The target is Fe2+ transport system protein A from Hydrogenophilus thermoluteolus.

Target sequence: MIAVTQTHRSVEPSVEQTTQPLWQLAQGASAILAAIEGSDAERLRLLHLGFLPGRRVRMAHHRANHCVVQVGCSRYALAKAVADRIQVVILAGGNEERQ

Starting minibinder sequence: MSLRELLDRLAREALREGGFDPDVPLEYPELITEDGDELVYIAEAADPNGEEQPYVLIEISPGGITVEAYDENDEERATLRYPV

Structure prediction before any mutation:
């Protein structure tokens, strides 16, 4: 058995933790980058800009055909199509203050 | 005047209108808005130790140019509109 398949699962309990396209993140909300979909070239480009899985992203502005998001100290203008291919995790509890 | 020089002038005018230092060093992150007939540029304050960390959003569309200055909390401090 090549039961080595246990290697690539994020083992987070699937309960209450969902992924959604970054485009669907409400203005002002934050989420955790989970994955980037698309061709290898598109994914590599976003990774080089700092869109790394596990980093926090905040939706600064949400417009009709583009959005502005913040990753680290930098903001990026993303077309809707680009933001649709970036998956984020919304933590249960919404935008509650964590302390 | 080059495009970059125009964007720089627009950004600094919006910063001044918003009550920010218009001479703050600015960076221009890579543009990733290649869809439709709208172009979006961002100019960000490049002094991480500065007291203020404003940024400017420059949106170019068939209806004109909109230039918006924001503070670091994404609150709008100025909006300038230029017909095209």
């Amino acid at each position: 058995m090549i039961a080595v398949t246990q290697t690539h699962r994020s083992v987070e309990p699937s309960v209450e933790q969902t992924t959604q396209p970054l485009w669907q993140l409400a203005q002002g909300a934050s989420a955790i980058l989970a994955a980037i979909e698309g061709s290898d070239a598109e994914r590599l480009r976003l990774l080089h800009l700092g869109f790394l899985p596990g980093r926090r992203v905040r939706m600064a502005h949400h417009r009709a055909n583009h959005c502005v998001v913040q990753v680290g100290c930098s903001r990026y203008a993303l077309a809707k199509a680009v933001a649709d291919r970036i998956q984020v995790v919304i933590l249960a509890g919404g935008n509650e203050e964590r302390q | 005047m080059s495009l970059r020089e125009l964007l720089d002038r627009l950004a600094r005018e919006a910063l001044r209108e918003g009550g920010f230092d218009p001479d703050v060093p600015l960076e221009y992150p890579e543009l990733i808005t290649e869809d439709g007939d709208e172009l979006v540029y961002i100019a960000e304050a490049a002094d991480p130790n500065g007291e203020e960390q404003p940024y400017v959003l420059i949106e170019i569309s068939p209806g004109g140019i909109t230039v918006e200055a924001y503070d670091e909390n994404d609150e709008e401090r100025a909006t300038l509109r230029y017909p095209v």

Every structure and binding outcome described here comes from computation, and none from experiment.

## Round 1: R77->L

Binder R77, in strand 5, has no lasting contact with the target. Should the binder carry R77->L, its predicted affinity holds steady. Leucine makes no contact either, which probably explains the indifference, and the starting design remains the parent sequence.

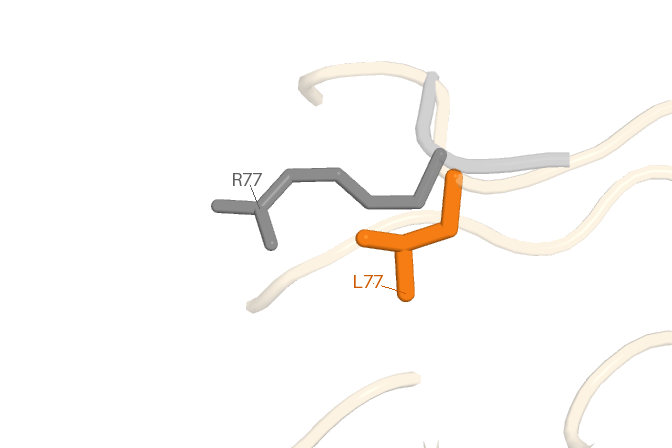
R77->L has no target residue near enough to draw; close-ups show the old side chain in gray, the new in orange and target residues in blue. Each close-up shows one of several predicted models, with close polar atoms joined by dashes; the description keeps to bonds found in a majority of the models.

## Round 2: E44->K/Y70->F

Binder E44, in strand 2, hydrogen-bonds to the backbone of target R75, while Y70, in strand 4, rests against target H61 and hydrogen-bonds to R63. According to the prediction, the E44->K/Y70->F variant binds about as well as the parent sequence, which is retained. K44 only grazes target C73, and F70 keeps the H61 contact. Both hydrogen bonds are gone, suggesting that they contribute little here or that the substitutions offset each other.

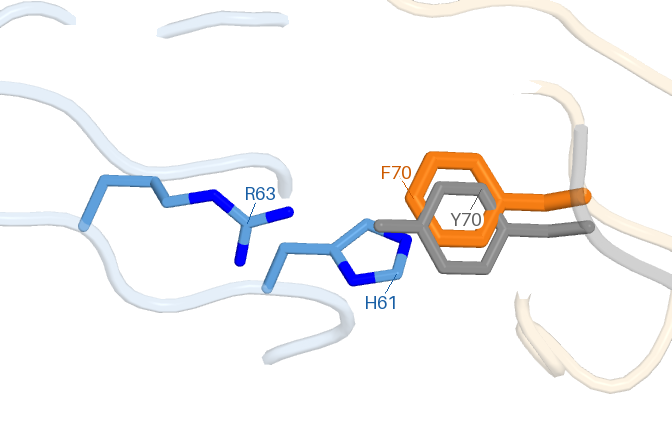
Y70->F is shown with target H61 and R63.

## Round 3: E30->D/D74->T

Binder E30, in strand 1, forms a salt bridge with target R45, and loop residue D74 pairs with target R58 and R75. The prediction flags E30->D/D74->T as an affinity loss, and the pair is discarded. No reliable bound structure emerges. Shortening one acid and removing another may weaken the pairing with these arginines, but neither substitution can be singled out.

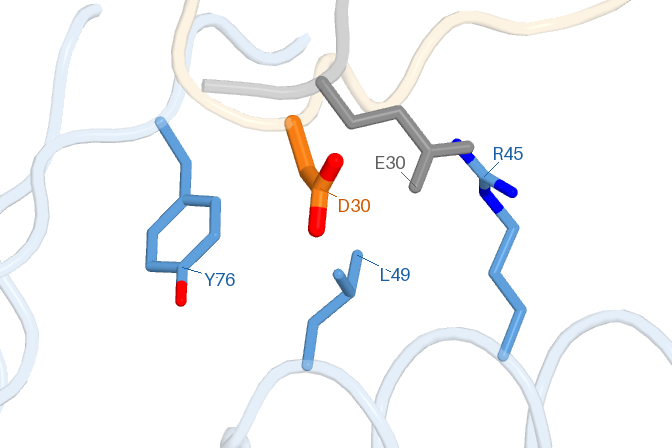
E30->D is shown with target R45, L49 and Y76.

## Round 4: P29->N

Binder P29, in strand 1, only brushes target R75. Within the binder, the P29->N change greatly increases predicted affinity, and this variant becomes the parent sequence. Asparagine is just as peripheral, but nearby binder L31 now lies against target A77, L78 and A79. The E30 salt bridge to target R45 and the V40 contact with target A77 disappear. Removing proline's backbone constraint plausibly lets the following loop settle onto the target strand.

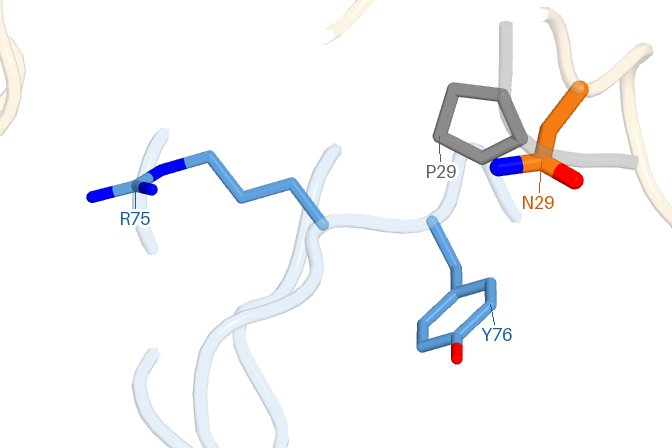
P29->N is shown with target R75 and Y76.

## Round 5: I32->Y/E38->T

Binder loop residue I32 nestles among target L46, L49, Y76, L78 and V82, with backbone hydrogen bonds to A77 and A79. E38, also in a loop, skims target N65 and H66. When I32->Y/E38->T is evaluated, the computed call is strongly unfavorable, and the pair is dropped.

Y32 reaches target E42 and R45 but loses L49, Y76 and the A79 hydrogen bond, while T38 makes no stable contact. Binder E44 leaves target S74, and E59 loses its bonds to target R63 and H66. Tyrosine may be too bulky, although this round cannot separate the two substitutions.

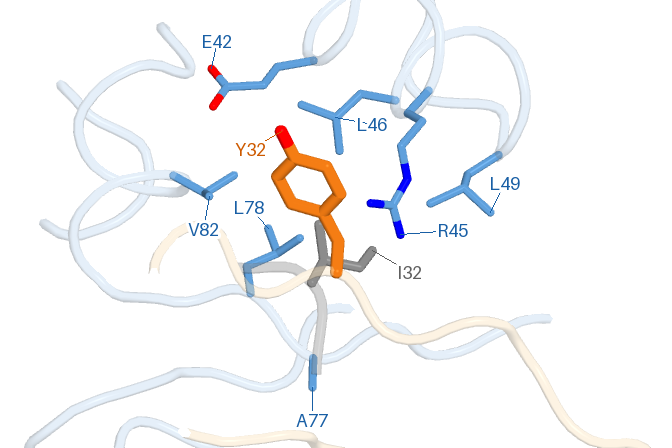
I32->Y is shown with target residues including R45, L46, L49, L78 and V82.

## Round 6: L31->V

Binder L31 lies across target A77, L78 and A79. Should the binder carry L31->V, its predicted affinity falls sharply, so leucine stays. Valine gives up that packing and makes only a backbone hydrogen bond to target R45. Binder N29 and T33 gain contacts along the target strand, but I32 loses target Y76. The shorter, beta-branched side chain probably cannot cover the same surface, and the loop shifts.

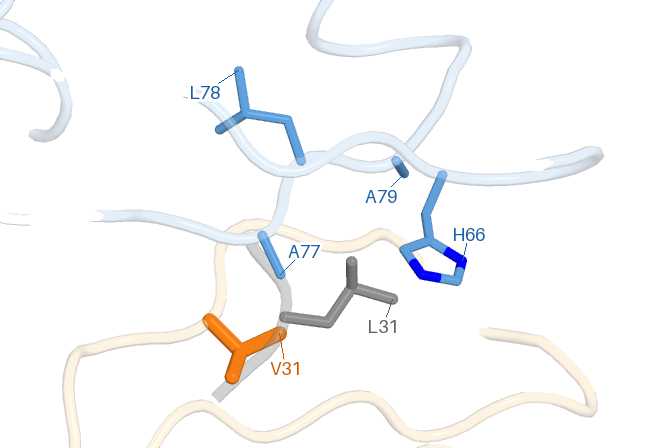
L31->V is shown with target H66, A77, L78 and A79.

## Round 7: I32->Y

Binder I32, in the hydrophobic patch between the target's helices and strand, is now replaced alone. According to the prediction, the I32->Y variant binds far worse than the parent sequence, and it is set aside. Tyrosine keeps both backbone hydrogen bonds and adds a bond to target R45, yet again trades L49 and Y76 for E42 and R45. This substitution is therefore sufficient for a large predicted loss, probably because the ring fits the patch poorly.

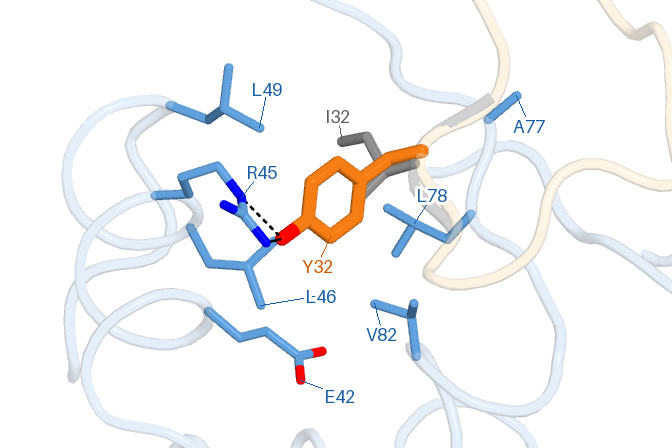
I32->Y on its own is shown with target residues including E42, R45, L46 and L49.

## Round 8: E44->Q/Y70->F

Binder E44 touches target S74 and R75 and hydrogen-bonds to the R75 backbone, while Y70 contacts target H61 and R63. The prediction flags E44->Q/Y70->F as an affinity gain, and both substitutions enter the parent sequence. Q44 preserves the S74 contact and the hydrogen bond, and F70 keeps only H61.

A neutral amide may suit the target backbone better than a charged group. Lysine with the same Y70->F gave no predicted gain in round 2, but that parent sequence differed, so credit stays with the pair.

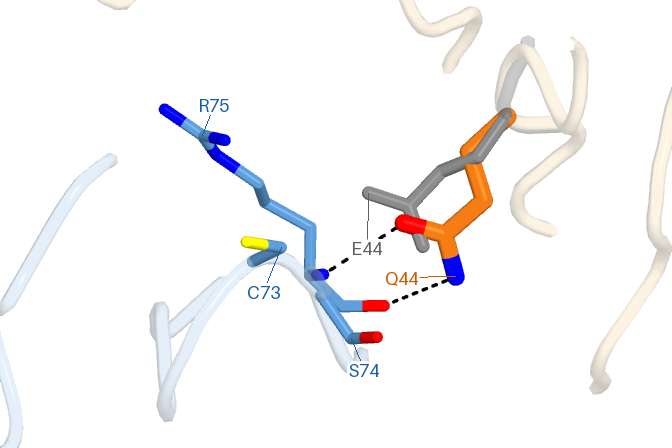
E44->Q is shown with target C73, S74 and R75.

## Round 9: L31->M/I32->E

Binder L31 now covers target H66 as well as A77, L78 and A79, and I32 occupies its hydrophobic patch. Within the binder, the L31->M/I32->E change leaves predicted affinity about the same and is not adopted. Methionine, long and nonpolar, reproduces leucine's contacts. E32 retains target L49, L78 and both backbone hydrogen bonds, and forms a salt bridge with R45, which may compensate for losing L46, Y76 and V82. Binder E34 also gains target A81.

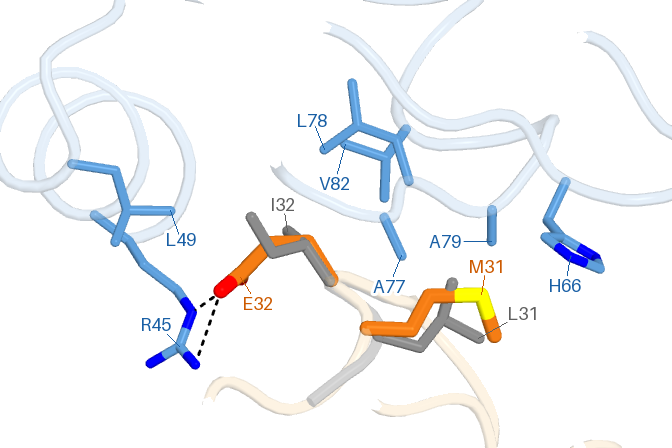
L31->M/I32->E is shown with target residues including R45, L49, H66 and L78.

## Round 10: I32->P

Binder I32 grips target A77 and A79 through its backbone, besides packing with its side chain. On evaluation of I32->P, the computed call is strongly unfavorable, and isoleucine stays. P32 merely grazes target R45, and binder L31 exchanges target H66 and A79 for L49. Proline has no amide hydrogen and restricts the chain, which likely prevents pairing with the target strand.

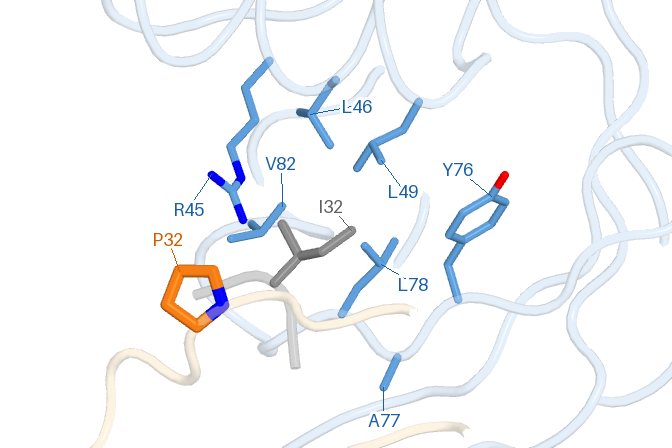
I32->P is shown with target residues including R45, A77 and L78.

## Round 11: I32->E

Binder I32, which packs on target L46, L49, Y76, L78 and V82, changes here with L31 left intact. Should the binder carry I32->E, its predicted affinity holds roughly steady, and the parent sequence stands. Glutamate again keeps the backbone bonds, touches target L49 and L78, and pairs with R45. Its methylenes apparently supply some packing while the carboxylate reaches the arginine at the patch's edge.

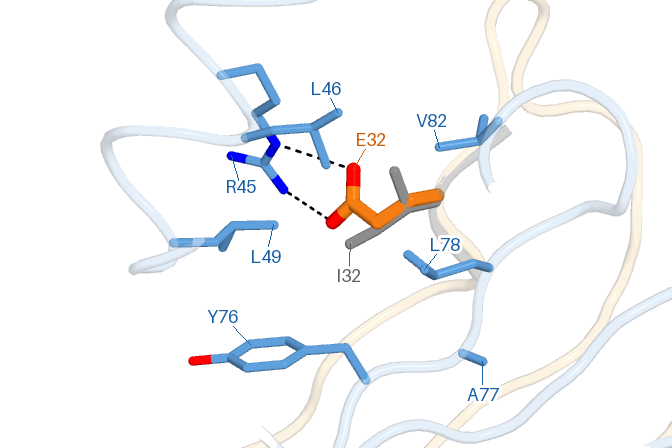
I32->E is shown with target residues including R45, L49 and L78.

## Round 12: T66->I

Binder T66, in strand 4, makes no persistent target contact. According to the prediction, the T66->I variant binds much like the parent sequence, and it is not kept. Isoleucine also stays clear of the target, so its added hydrophobicity presumably goes unused.

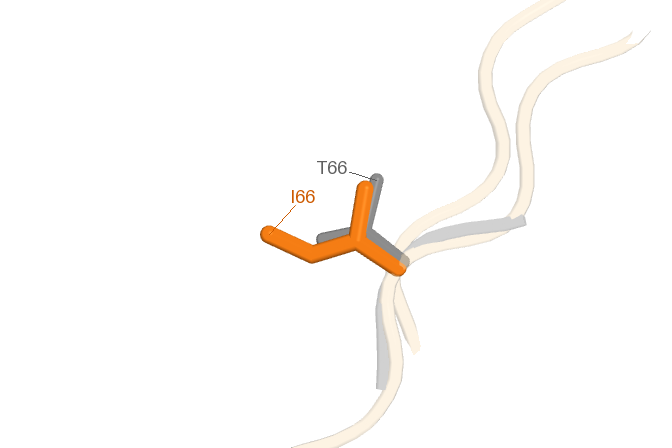
T66->I is shown with no target residue close enough to draw.

## Round 13: N29->D/I32->D

Binder N29 lightly touches target R75 and Y76, while I32 anchors the adjoining loop on the hydrophobic patch. The prediction flags N29->D/I32->D as a large affinity loss, and the pair is rejected. D29 brushes target Y76. D32 forms a salt bridge with target R45 but loses the packing and both backbone bonds. Binder Q44 gains packing on target R75, while I42 loses target V68, Y76 and A77. Aspartate may be too short to reach R45 with the backbone in place, though N29->D could also contribute.

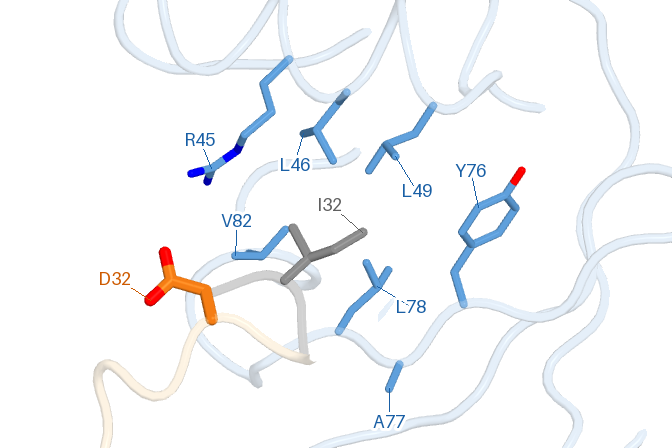
I32->D is shown with target residues including R45, Y76, A77 and L78.

## Round 14: Q53->M

Binder Q53 sits in a loop without steady target contact. Within the binder, the Q53->M change does not appreciably alter predicted affinity, and glutamine stays. Methionine likewise finds no partner, the probable reason for the neutral result.

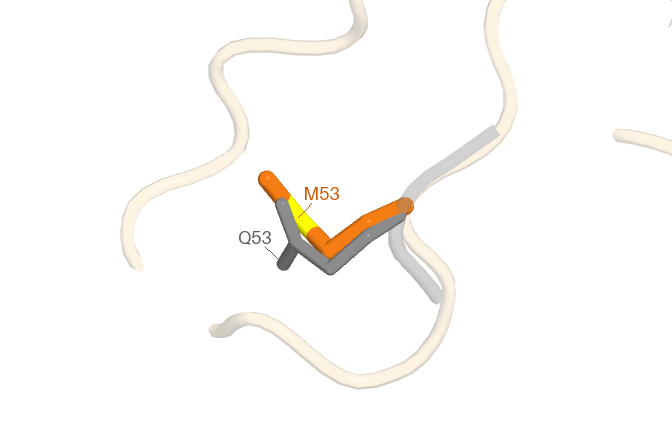
Q53->M is shown with no target residue in range.

## Round 15: Y55->N/F70->L

Binder Y55, in strand 3, hydrogen-bonds to target H61 and packs against H61 and R75, while F70 also leans on H61. Evaluation of Y55->N/F70->L returns a strongly unfavorable prediction, so both aromatics remain. N55 keeps only target R75, and L70 still touches H61. Binder D74 gains contacts with target H61, and target Y76 gains binder N29 but loses I42. Removing both rings probably leaves the histidine poorly enclosed, although their separate shares are unknown.

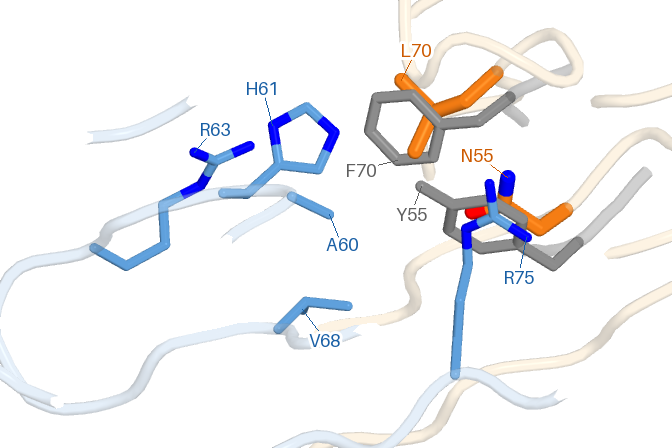
Y55->N/F70->L is shown with target A60, H61, R63, V68 and R75.

## Round 16: S61->F

Binder S61, in strand 3, has no stable contact with the target. Should the binder carry S61->F, its predicted affinity stays about level, and the substitution is not carried forward. Even the larger ring makes no lasting contact, suggesting that this position lies outside the interface.

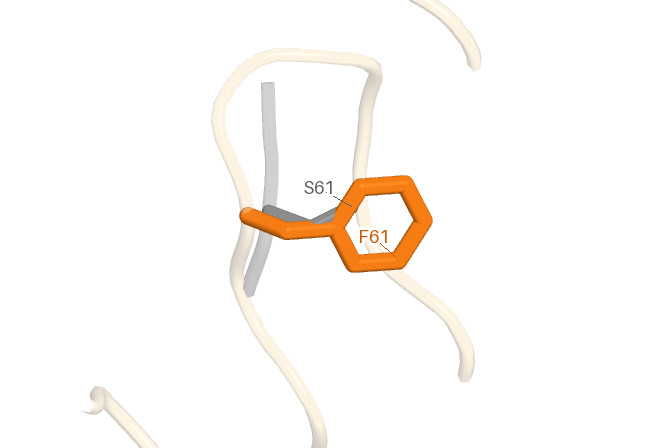
S61->F is shown without target residues, none being near enough.

## Round 17: E52->V

Binder loop residue E52 does not consistently touch the target. According to the prediction, the E52->V variant binds about as well as the parent sequence, which is retained. V52 meets target Q70, and binder P48 meets target C73. Why these added contacts bring no predicted gain is unclear.

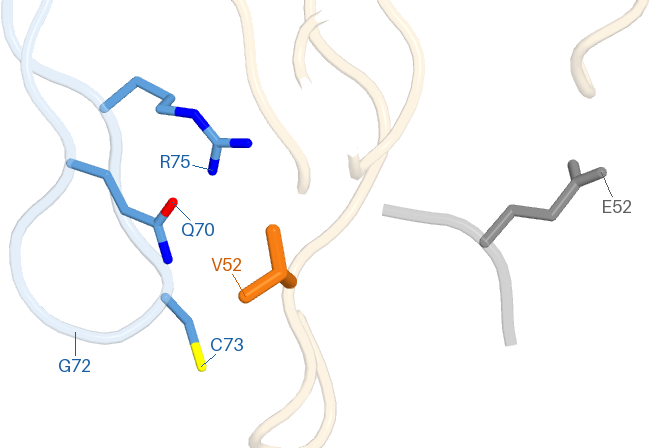
E52->V is shown with target Q70, G72, C73 and R75, with the old binder overlaid on the new pose.

## What the predictions favor

The best design carries P29->N/E44->Q/Y70->F. It has a confidently modelled interface and is predicted to bind far better than the starting design.

Final sequence: MSLRELLDRLAREALREGGFDPDVPLEYNELITEDGDELVYIAQAADPNGEEQPYVLIEISPGGITVEAFDENDEERATLRYPV

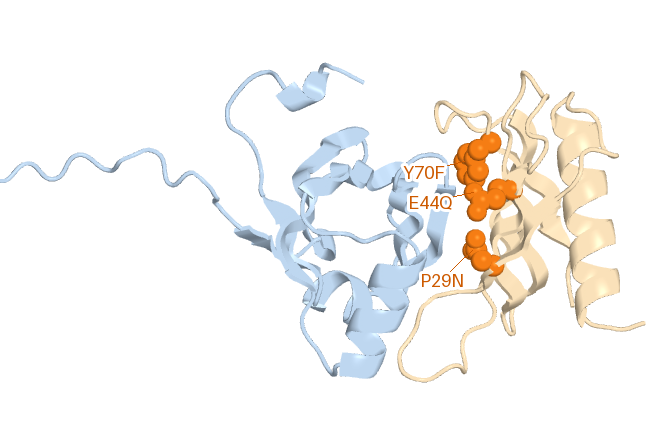
The final complex shows the target in pale blue, the binder in pale orange and the substituted side chains as orange spheres.

The predictions favor a binder loop that pairs its backbone with target A77 and A79, preceded by asparagine rather than proline at binder position 29. Position 31 suits a long nonpolar side chain, leucine or apparently methionine. Position 32 suits isoleucine in the hydrophobic patch, or glutamate reaching target R45.

Along the binder's sheet, the favored design places nonpolar V40 on target H66, I42 and L57 around target V68, and Q44 at the target R75 backbone. Aromatic Y55 and F70 flank target H61. Acidic residues meet the target's arginines: E34 with R85, E59 and E68 with R63, and D74 with R58 and R75. None of these sheet contacts or salt bridges is tested in isolation.

The predictions argue against valine at binder position 31, tyrosine or proline at 32, and the pairs N29->D/I32->D, E30->D/D74->T and Y55->N/F70->L. Hydrophobic substitutions at binder positions 52, 53, 61, 66 and 77, at or beyond the edge of the interface, offer no predicted benefit.